# Mutating a minibinder against a Massilia cytoplasmic protein

The target is a cytoplasmic protein from Massilia.

Target sequence: MTDLPPHRSSSMKPSFFTVRDNYPTRASVDRAALYKAIGWDALVGVTAYQNTCATRVSLALVRSGMRIPGRLAILKGEHKGSLIEPGHARLSILLQRRNLLGLPEVHRGGQARQAIGRRSGIVSFWHIQDGSGPEEGHIDIVFPDPHTVDGPACGSQCYWQAGEVWFWPLV

Starting binder sequence: QSLYAAAFELFMAFFQYLQNKAEDDDDADFDEDEAWADYQKFMSDNDIDYDDLDDDDEEDLMDFFSEVFVALVAELQKKKKKKKQ

Predicted structure:
Amino acid sequence: MTDLPPHRSSSMKPSFFTVRDNYPTRASVDRAALYKAIGWDALVGVTAYQNTCATRVSLALVRSGMRIPGRLAILKGEHKGSLIEPGHARLSILLQRRNLLGLPEVHRGGQARQAIGRRSGIVSFWHIQDGSGPEEGHIDIVFPDPHTVDGPACGSQCYWQAGEVWFWPLV
Amino acid sequence: QSLYAAAFELFMAFFQYLQNKAEDDDDADFDEDEAWADYQKFMSDNDIDYDDLDDDDEEDLMDFFSEVFVALVAELQKKKKKKKQ
């Protein structure tokens, strides 16, 4: 039997529209609802799992047809058995693989907002040391805000003060 | 799915059991090595042999266990702190 490669394994970069459409926003799905929907009920009260950013991006990508070599399994729902990565750093590093998103743009010294400009994609913020966000980092979707000239908005939160920002453009 | 996803599902049930035990007993004290052995027995009782996992999956599961075990101990500390208030 000759199988064509699954379109999901050969589709390394989903469109941004598809990713955004599949992204579970904090407004529509809080942490308790997010975890219960994927069978992670036991993690709702676990302090190490308060930050949901990598789980939300992982889900957006899995729902968009990507296969993520993450650490944890979805236990409930349409994508039961698929792997996702709940850690910001591990997910950011995994996404660099050629069969996933490839090498990101890396921006330092506060230059990321301007460099990204009006493009859309996935963004990873490293070294958020001013207390405004998680010190381990944050990963999110990013897209133009049509109501501001100051640059892009994020699906949950941007941390443009981060020491290092990775960006994967998605068209 | 994989054997790993099945093992992970059992782990989440086992972790819920540990959380319930901690909630029901204010003096609960968990030994990490004992808990890990109990989880392996729980897998065996559910017809999953931990030794059949590949080395990377074993490492991922052990790392996850250690991570959530630290969280369990921290939650017990918070309960003890609230009782003193």

All structures and binding effects described here come from computation, not from measurement.

Round 1. The binder receives Q19L and E67W. Q19, in its first helix, rests against the target's A42 and hydrogen bonds to its backbone, while E67, in its third helix, lies against the target's A48 and Y49 and hydrogen bonds to Y49. Computed binding goes down sharply, and the starting design remains the running best. The model cannot place this variant reliably, so its contacts are unknown. Neither new side chain can accept a hydrogen bond, which may matter, but their effects cannot be separated.

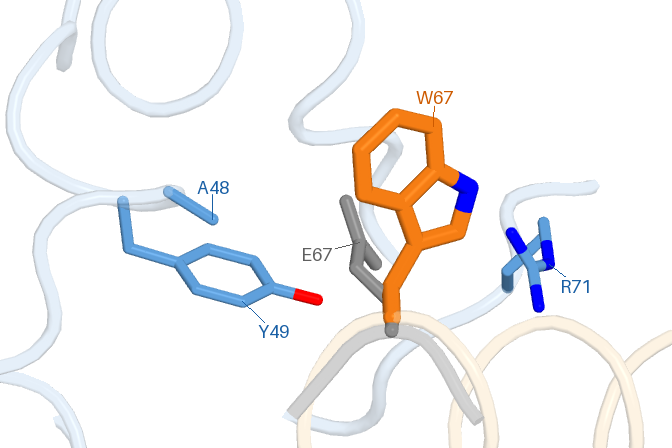
E67W beside the target's A48, Y49 and R71, with the old side chain in gray, the new one in orange and target residues in blue. In every panel, a dashed line is a polar contact in that particular model; the description keeps to bonds found in a majority of the models.

Round 2. The mutations are M12F and F64T. The binder's M12 nestles against target residues W40, L43 and L75, and its F64 against L43, Y49 and L72. By the model, the variant is much less likely to bind. No dependable arrangement of the complex emerges. A rigid ring may fit poorly where flexible methionine sat, and small, polar threonine probably leaves hydrophobic surface uncovered.

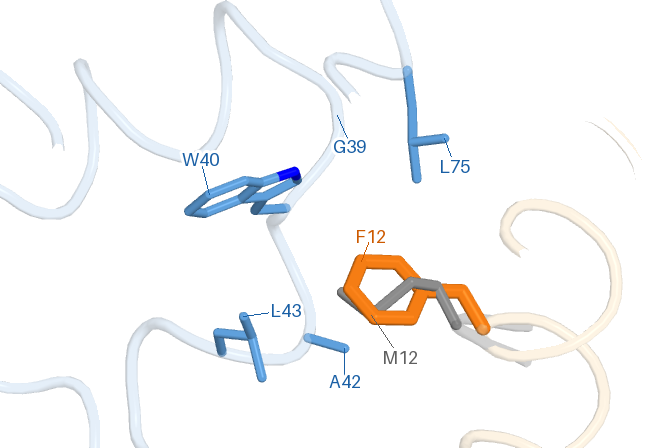
M12F with the target's W40, L43 and L75.

Round 3. E67R alone replaces the binder glutamate that touches the target's A48 and hydrogen bonds to Y49. It is predicted to be very damaging, and the binder's position becomes uncertain. Arginine is longer, reverses the charge and cannot accept a hydrogen bond from a tyrosine hydroxyl, any of which could explain the loss.

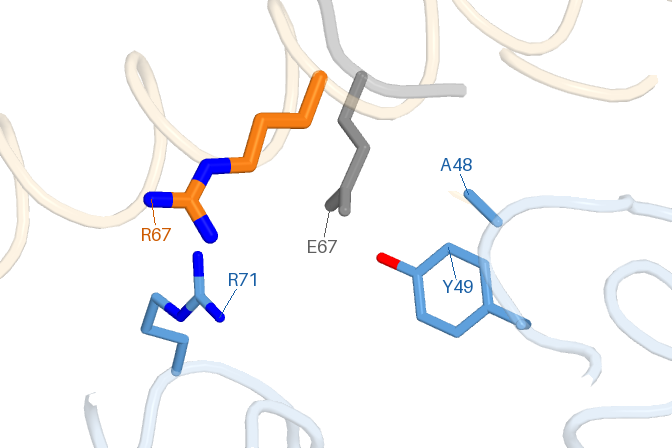
E67R with the target's A48, Y49 and R71.

Round 4. F15Y and Q16H alter neighbors in the binder's first helix. F15 lies against the target's A42 and V46, whereas Q16 only grazes A42. Predicted binding is greatly reduced. Y15 keeps the contacts of F15, H16 makes no lasting contact, and the binder's F8 now reaches the target's W40. The binder's Q19, however, loses its hydrogen bond to the A42 backbone. Either mutation might have nudged this part of the helix out of alignment.

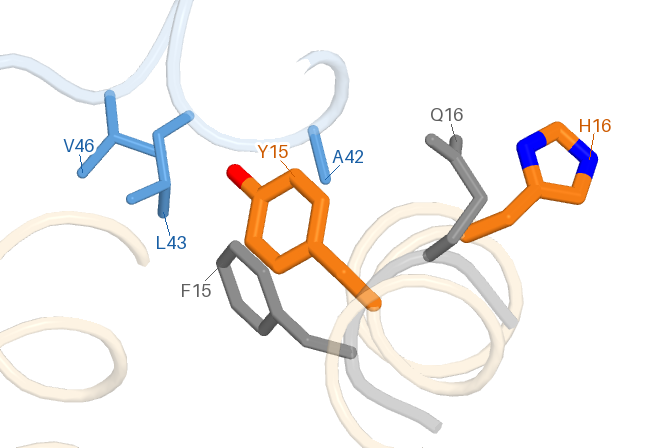
F15Y and Q16H with the target's A42, L43 and V46.

Round 5. F8V changes a first-helix ring that sits against the target's L72, A73 and L75. The mutation is predicted to diminish binding severely, and the model finds no trustworthy placement. Valine is still hydrophobic, but it is probably too short to cover this patch, and its branching near the backbone suits a helix less well.

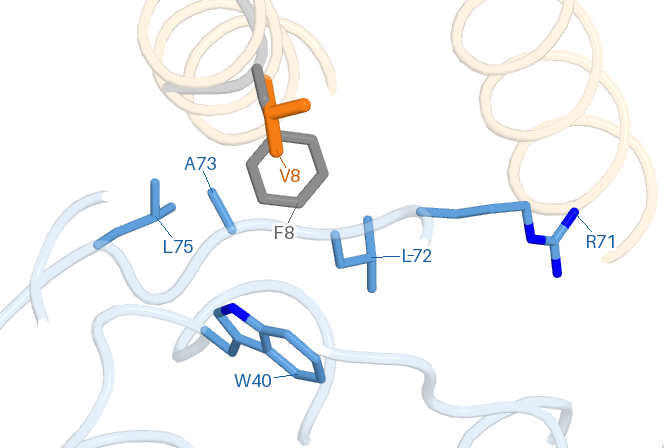
F8V with the target's L72, A73 and L75.

Round 6. M12Q is paired with D60E. The binder's M12 contacts the target's W40, L43 and L75, and D60, in the third helix, forms a salt bridge with the target's R90. Computed binding drops steeply, leaving no reliable contacts to inspect. Glutamine resembles methionine in length but brings a polar amide into greasy surroundings. That is a plausible cause, though the longer acid at position 60 may contribute.

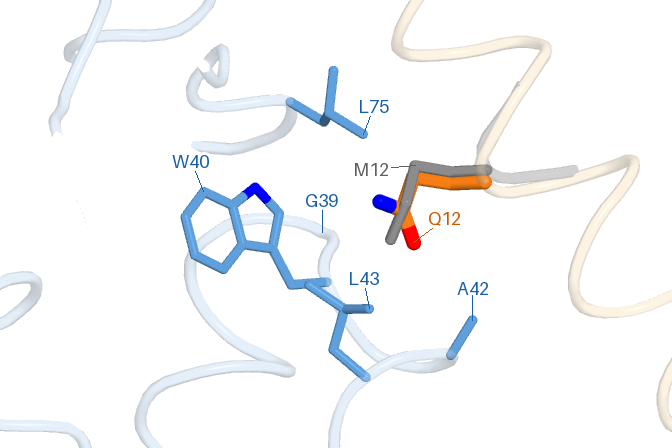
M12Q, with the variant laid onto the earlier design's pose, near the target's W40, L43 and L75.

Round 7. Y4H and A5M fall near the start of the binder's first helix. Y4 leans on the target's R71 and L83 and hydrogen bonds to the R71 backbone, while A5 just brushes A73, L75 and G81. The model rates this variant far less likely to bind. H4 keeps the hydrogen bond but loses the packing, and M5 settles against the target's A73, L75, K80 and G81.

Elsewhere, the binder's F8, D63 and V68 gain contacts with the target's W40, R90 and V46, respectively. The salt bridge from the binder's E9 to the target's K80 disappears, as does the contact between F15 and A42. New contacts evidently need not make up for displaced ones.

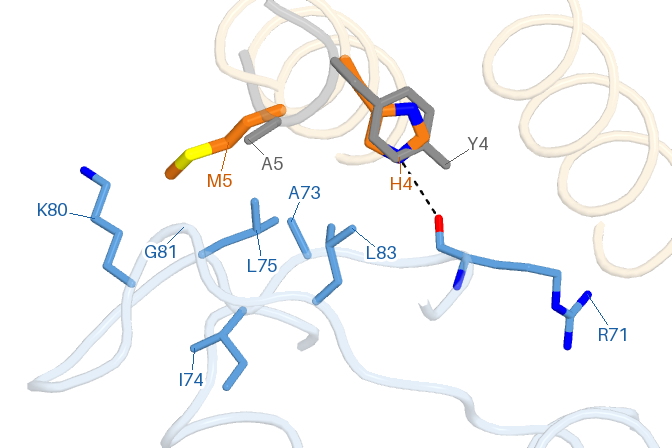
A5M and Y4H with the target's R71, A73, L75, K80, G81 and L83.

Round 8. E67R returns with K78S. The binder's E67 engages the target's A48 and Y49, while K78, further along the third helix, has no persistent contact with the target. Predicted binding is again heavily reduced, and the complex is too uncertain to interpret. E67R did this alone in round 3, so it is probably sufficient here, and K78S does not rescue it.

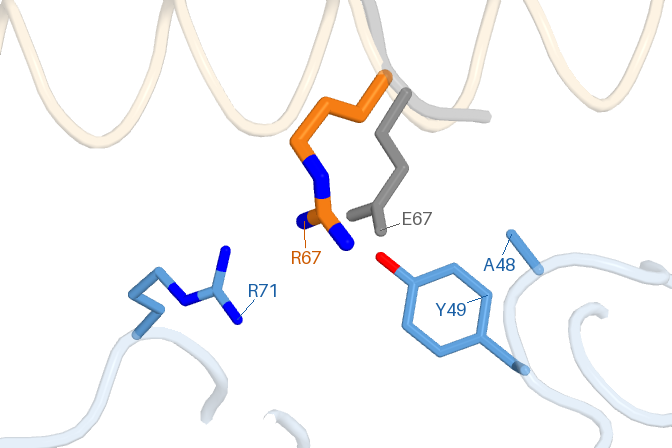
E67R beside the target's A48, Y49 and R71.

Round 9. M12L is the only mutation, at the binder position facing the target's W40, L43 and L75. It is predicted to be highly damaging. L12 touches the same residues and the binder's F8 gains W40, but the salt bridge between the binder's E9 and the target's K80 is lost. Shorter, branched leucine may seat the helix differently from methionine, so hydrophobic character alone seems insufficient.

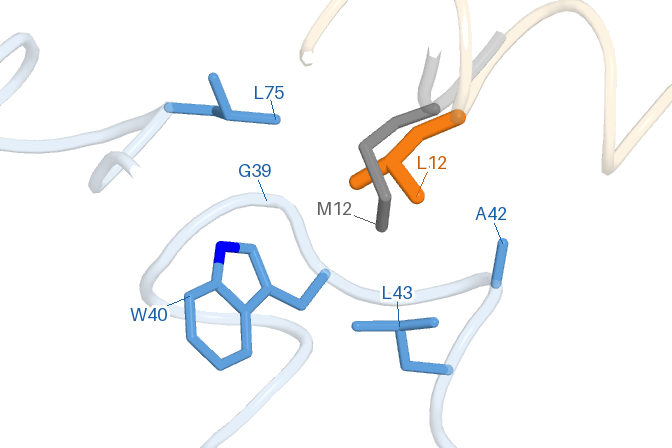
M12L with the target's W40, L43 and L75.

Round 10. V68Y changes a residue in the binder's third helix that makes only glancing contact with the target's L43 and Y49. Computed binding falls a long way, and the model settles on no credible complex. A light contact need not mean spare room, and tyrosine may be too bulky for the gap between the proteins.

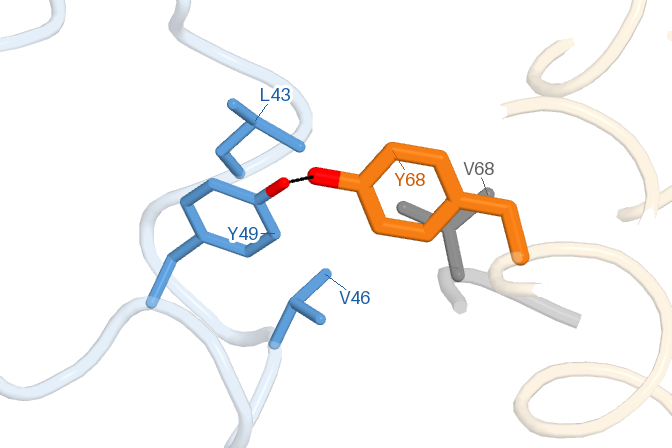
V68Y with the target's L43, V46 and Y49.

Round 11. F8A removes the binder ring that covers the target's L72, A73 and L75. The variant is much less likely to bind, by the model, and cannot be positioned with any certainty. Alanine favors helices, so this result and F8V together point to lost side-chain bulk as the likely problem.

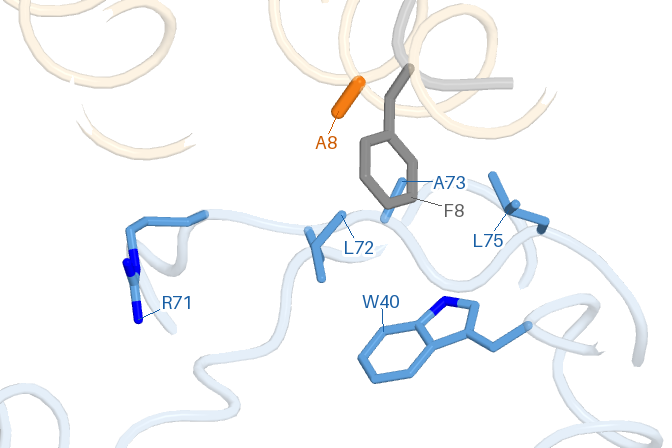
F8A with the target's L72, A73 and L75.

Round 12. Y4W replaces the binder tyrosine that rests on the target's R71 and L83 and hydrogen bonds to the R71 backbone. Predicted binding is reduced drastically, with no dependable structure to examine. Tryptophan is wider and lacks the hydroxyl, while the smaller histidine of round 7 lost the packing. The site may therefore need tyrosine's particular shape and reach.

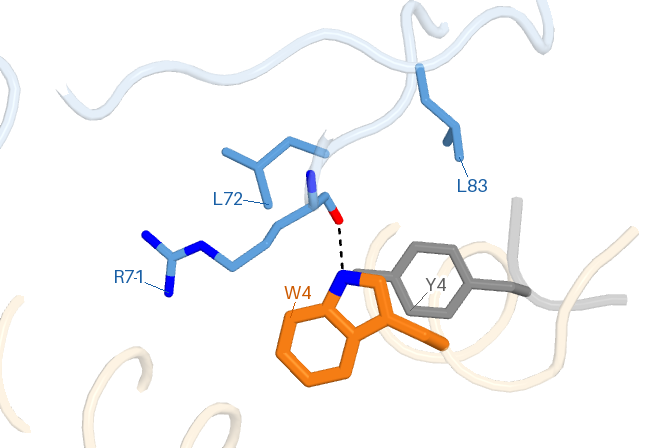
Y4W with the target's R71, L72 and L83.

Round 13. M12L now comes with F64I. The binder's M12 touches the target's W40, L43 and L75, and F64 touches L43, Y49 and L72. The pair is predicted to diminish binding, so the starting design is still the running best. L12 keeps the contacts of M12, whereas I64 gives up L43 and Y49 and lies against R71 and L72.

The binder's F8 gains the target's W40, and V68 gains Y49. However, E9 loses its salt bridge to K80, and both F15 and Q19 weaken their hold on A42, losing packing and a hydrogen bond, respectively. The setback is milder than with M12L alone, so I64 may partly compensate for the leucine.

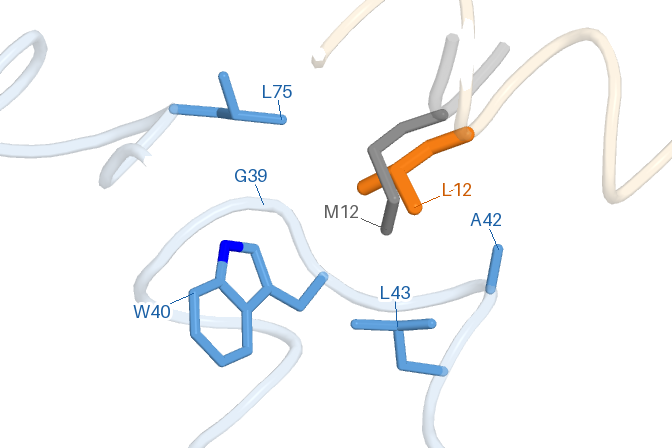
M12L among the target's W40, A42, L43 and L75.

Round 14. A71S changes a residue in the binder's third helix that sits against the target's V46. The mutation is predicted to boost binding, and this variant becomes the running best. S71 keeps the V46 contact, and no new interaction appears to explain the gain. Serine stays small while adding a hydroxyl, which could suit the exposed backbone of this target loop.

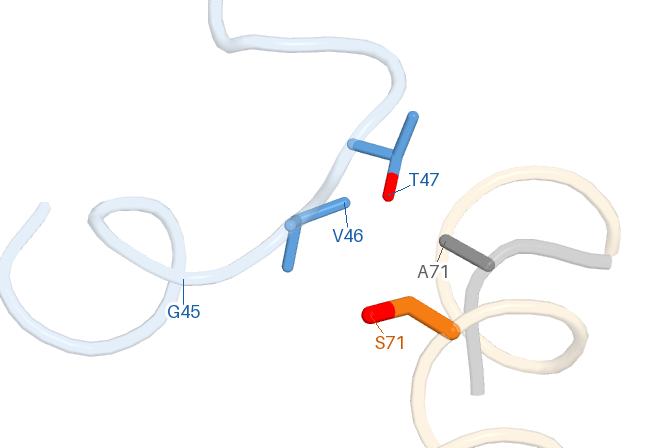
A71S with the target's G45, V46 and T47.

Round 15. Q1L and M12L are added to the running best, which now carries S71. Q1, at the binder's N-terminus, has no regular partner on the target, while M12 contacts W40, L43 and L75. Computed binding goes down, and neither mutation is kept from this round. L1 reaches the target's K80, L12 keeps the methionine's contacts, and the binder's F8 gains W40.

Against that, the binder's Y4 loses the target's L83, S71 loses V46, and E9 loses its salt bridge to K80. That bridge has vanished in every M12L variant, which makes L12 the likelier cause.

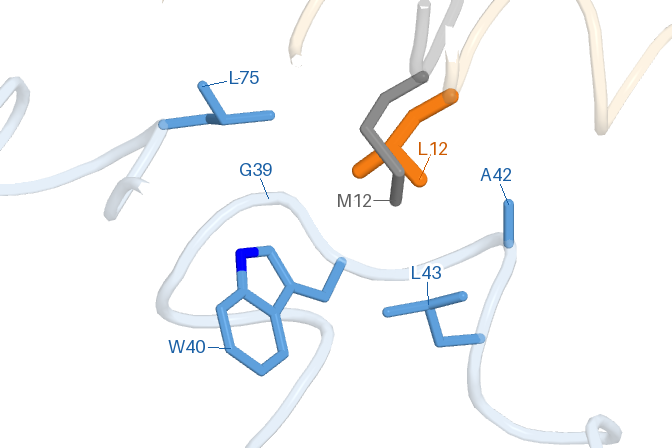
M12L against the target's W40, L43 and L75.

Round 16. The mutations are E9M and E67D. The binder's E9 lies on the target's L75 and pairs with K80, while E67 contacts A48 and hydrogen bonds to Y49. Together they are predicted to be severely damaging, and the binding geometry is left unresolved. Methionine cannot form the salt bridge, and aspartate keeps the charge but may fall short of Y49. Either could be responsible.

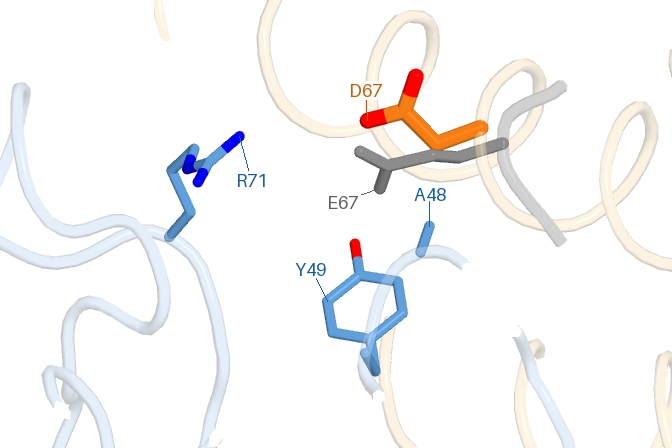
E67D with the target's A48, Y49 and R71.

Round 17. Q1L is combined with D60N. In the running best, the binder's Q1 makes no sustained contact, and D60 now only skims the target's R71 and R90. Predicted binding is improved, and both mutations are carried forward. L1 lies against the target's K80, probably along the lysine's hydrocarbon stem, and N60 rests on R71. With D60 no longer holding a salt bridge, losing its charge may cost little. Neither mutation is tested alone, so the credit belongs to the pair.

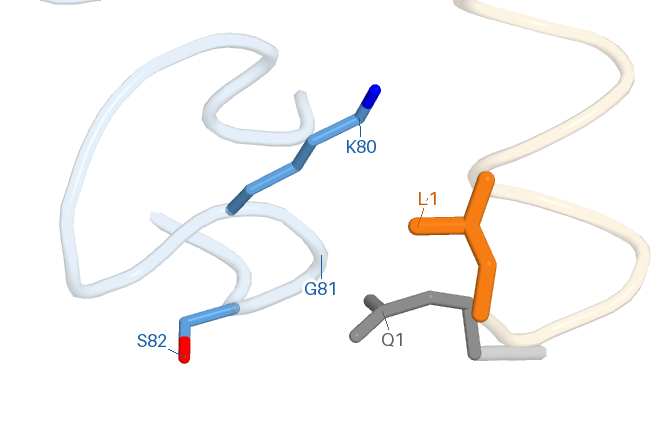
Q1L with the target's K80, G81 and S82.

The best design overall carries Q1L, D60N and A71S, and by the model it is far more likely to bind than the starting design. In its confidently predicted interface, the binder's S71 also hydrogen bonds to the backbone of the target's T47, and F8 reaches W40.

Final binder sequence: LSLYAAAFELFMAFFQYLQNKAEDDDDADFDEDEAWADYQKFMSDNDIDYDDLDDDDEENLMDFFSEVFVSLVAELQKKKKKKKQ

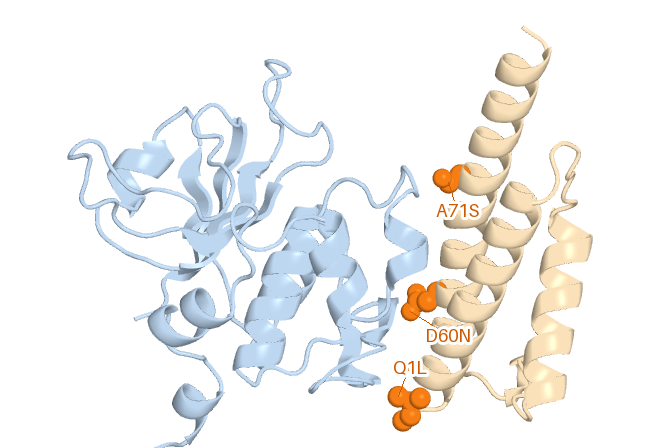
The whole final complex, with the target in pale blue, the binder in pale orange and side chains that differ from the start as orange spheres.

The predictions favor a binder whose first and third helices closely fit the target's hydrophobic surface around W40, L43, Y49, L72 and L75. They favor a large ring at binder position 8, flexible methionine at 12 and tyrosine at 4, against the target's R71 and L83. Phenylalanines at 15 and 64 complete the packing, though the evidence for them comes from paired mutations.

Around that core, the predictions favor glutamate at binder position 67 for the target's Y49 and a small hydroxyl-bearing side chain at 71 for the V46–T47 loop. The best design also keeps E9 paired with the target's K80 and Q19 bonded to the A42 backbone, and gains from L1 and N60 together. The predictions argue against shrinking F8, placing arginine at 67, adding a bulky ring at 68, and even such conservative-looking swaps as M12L and Y4W.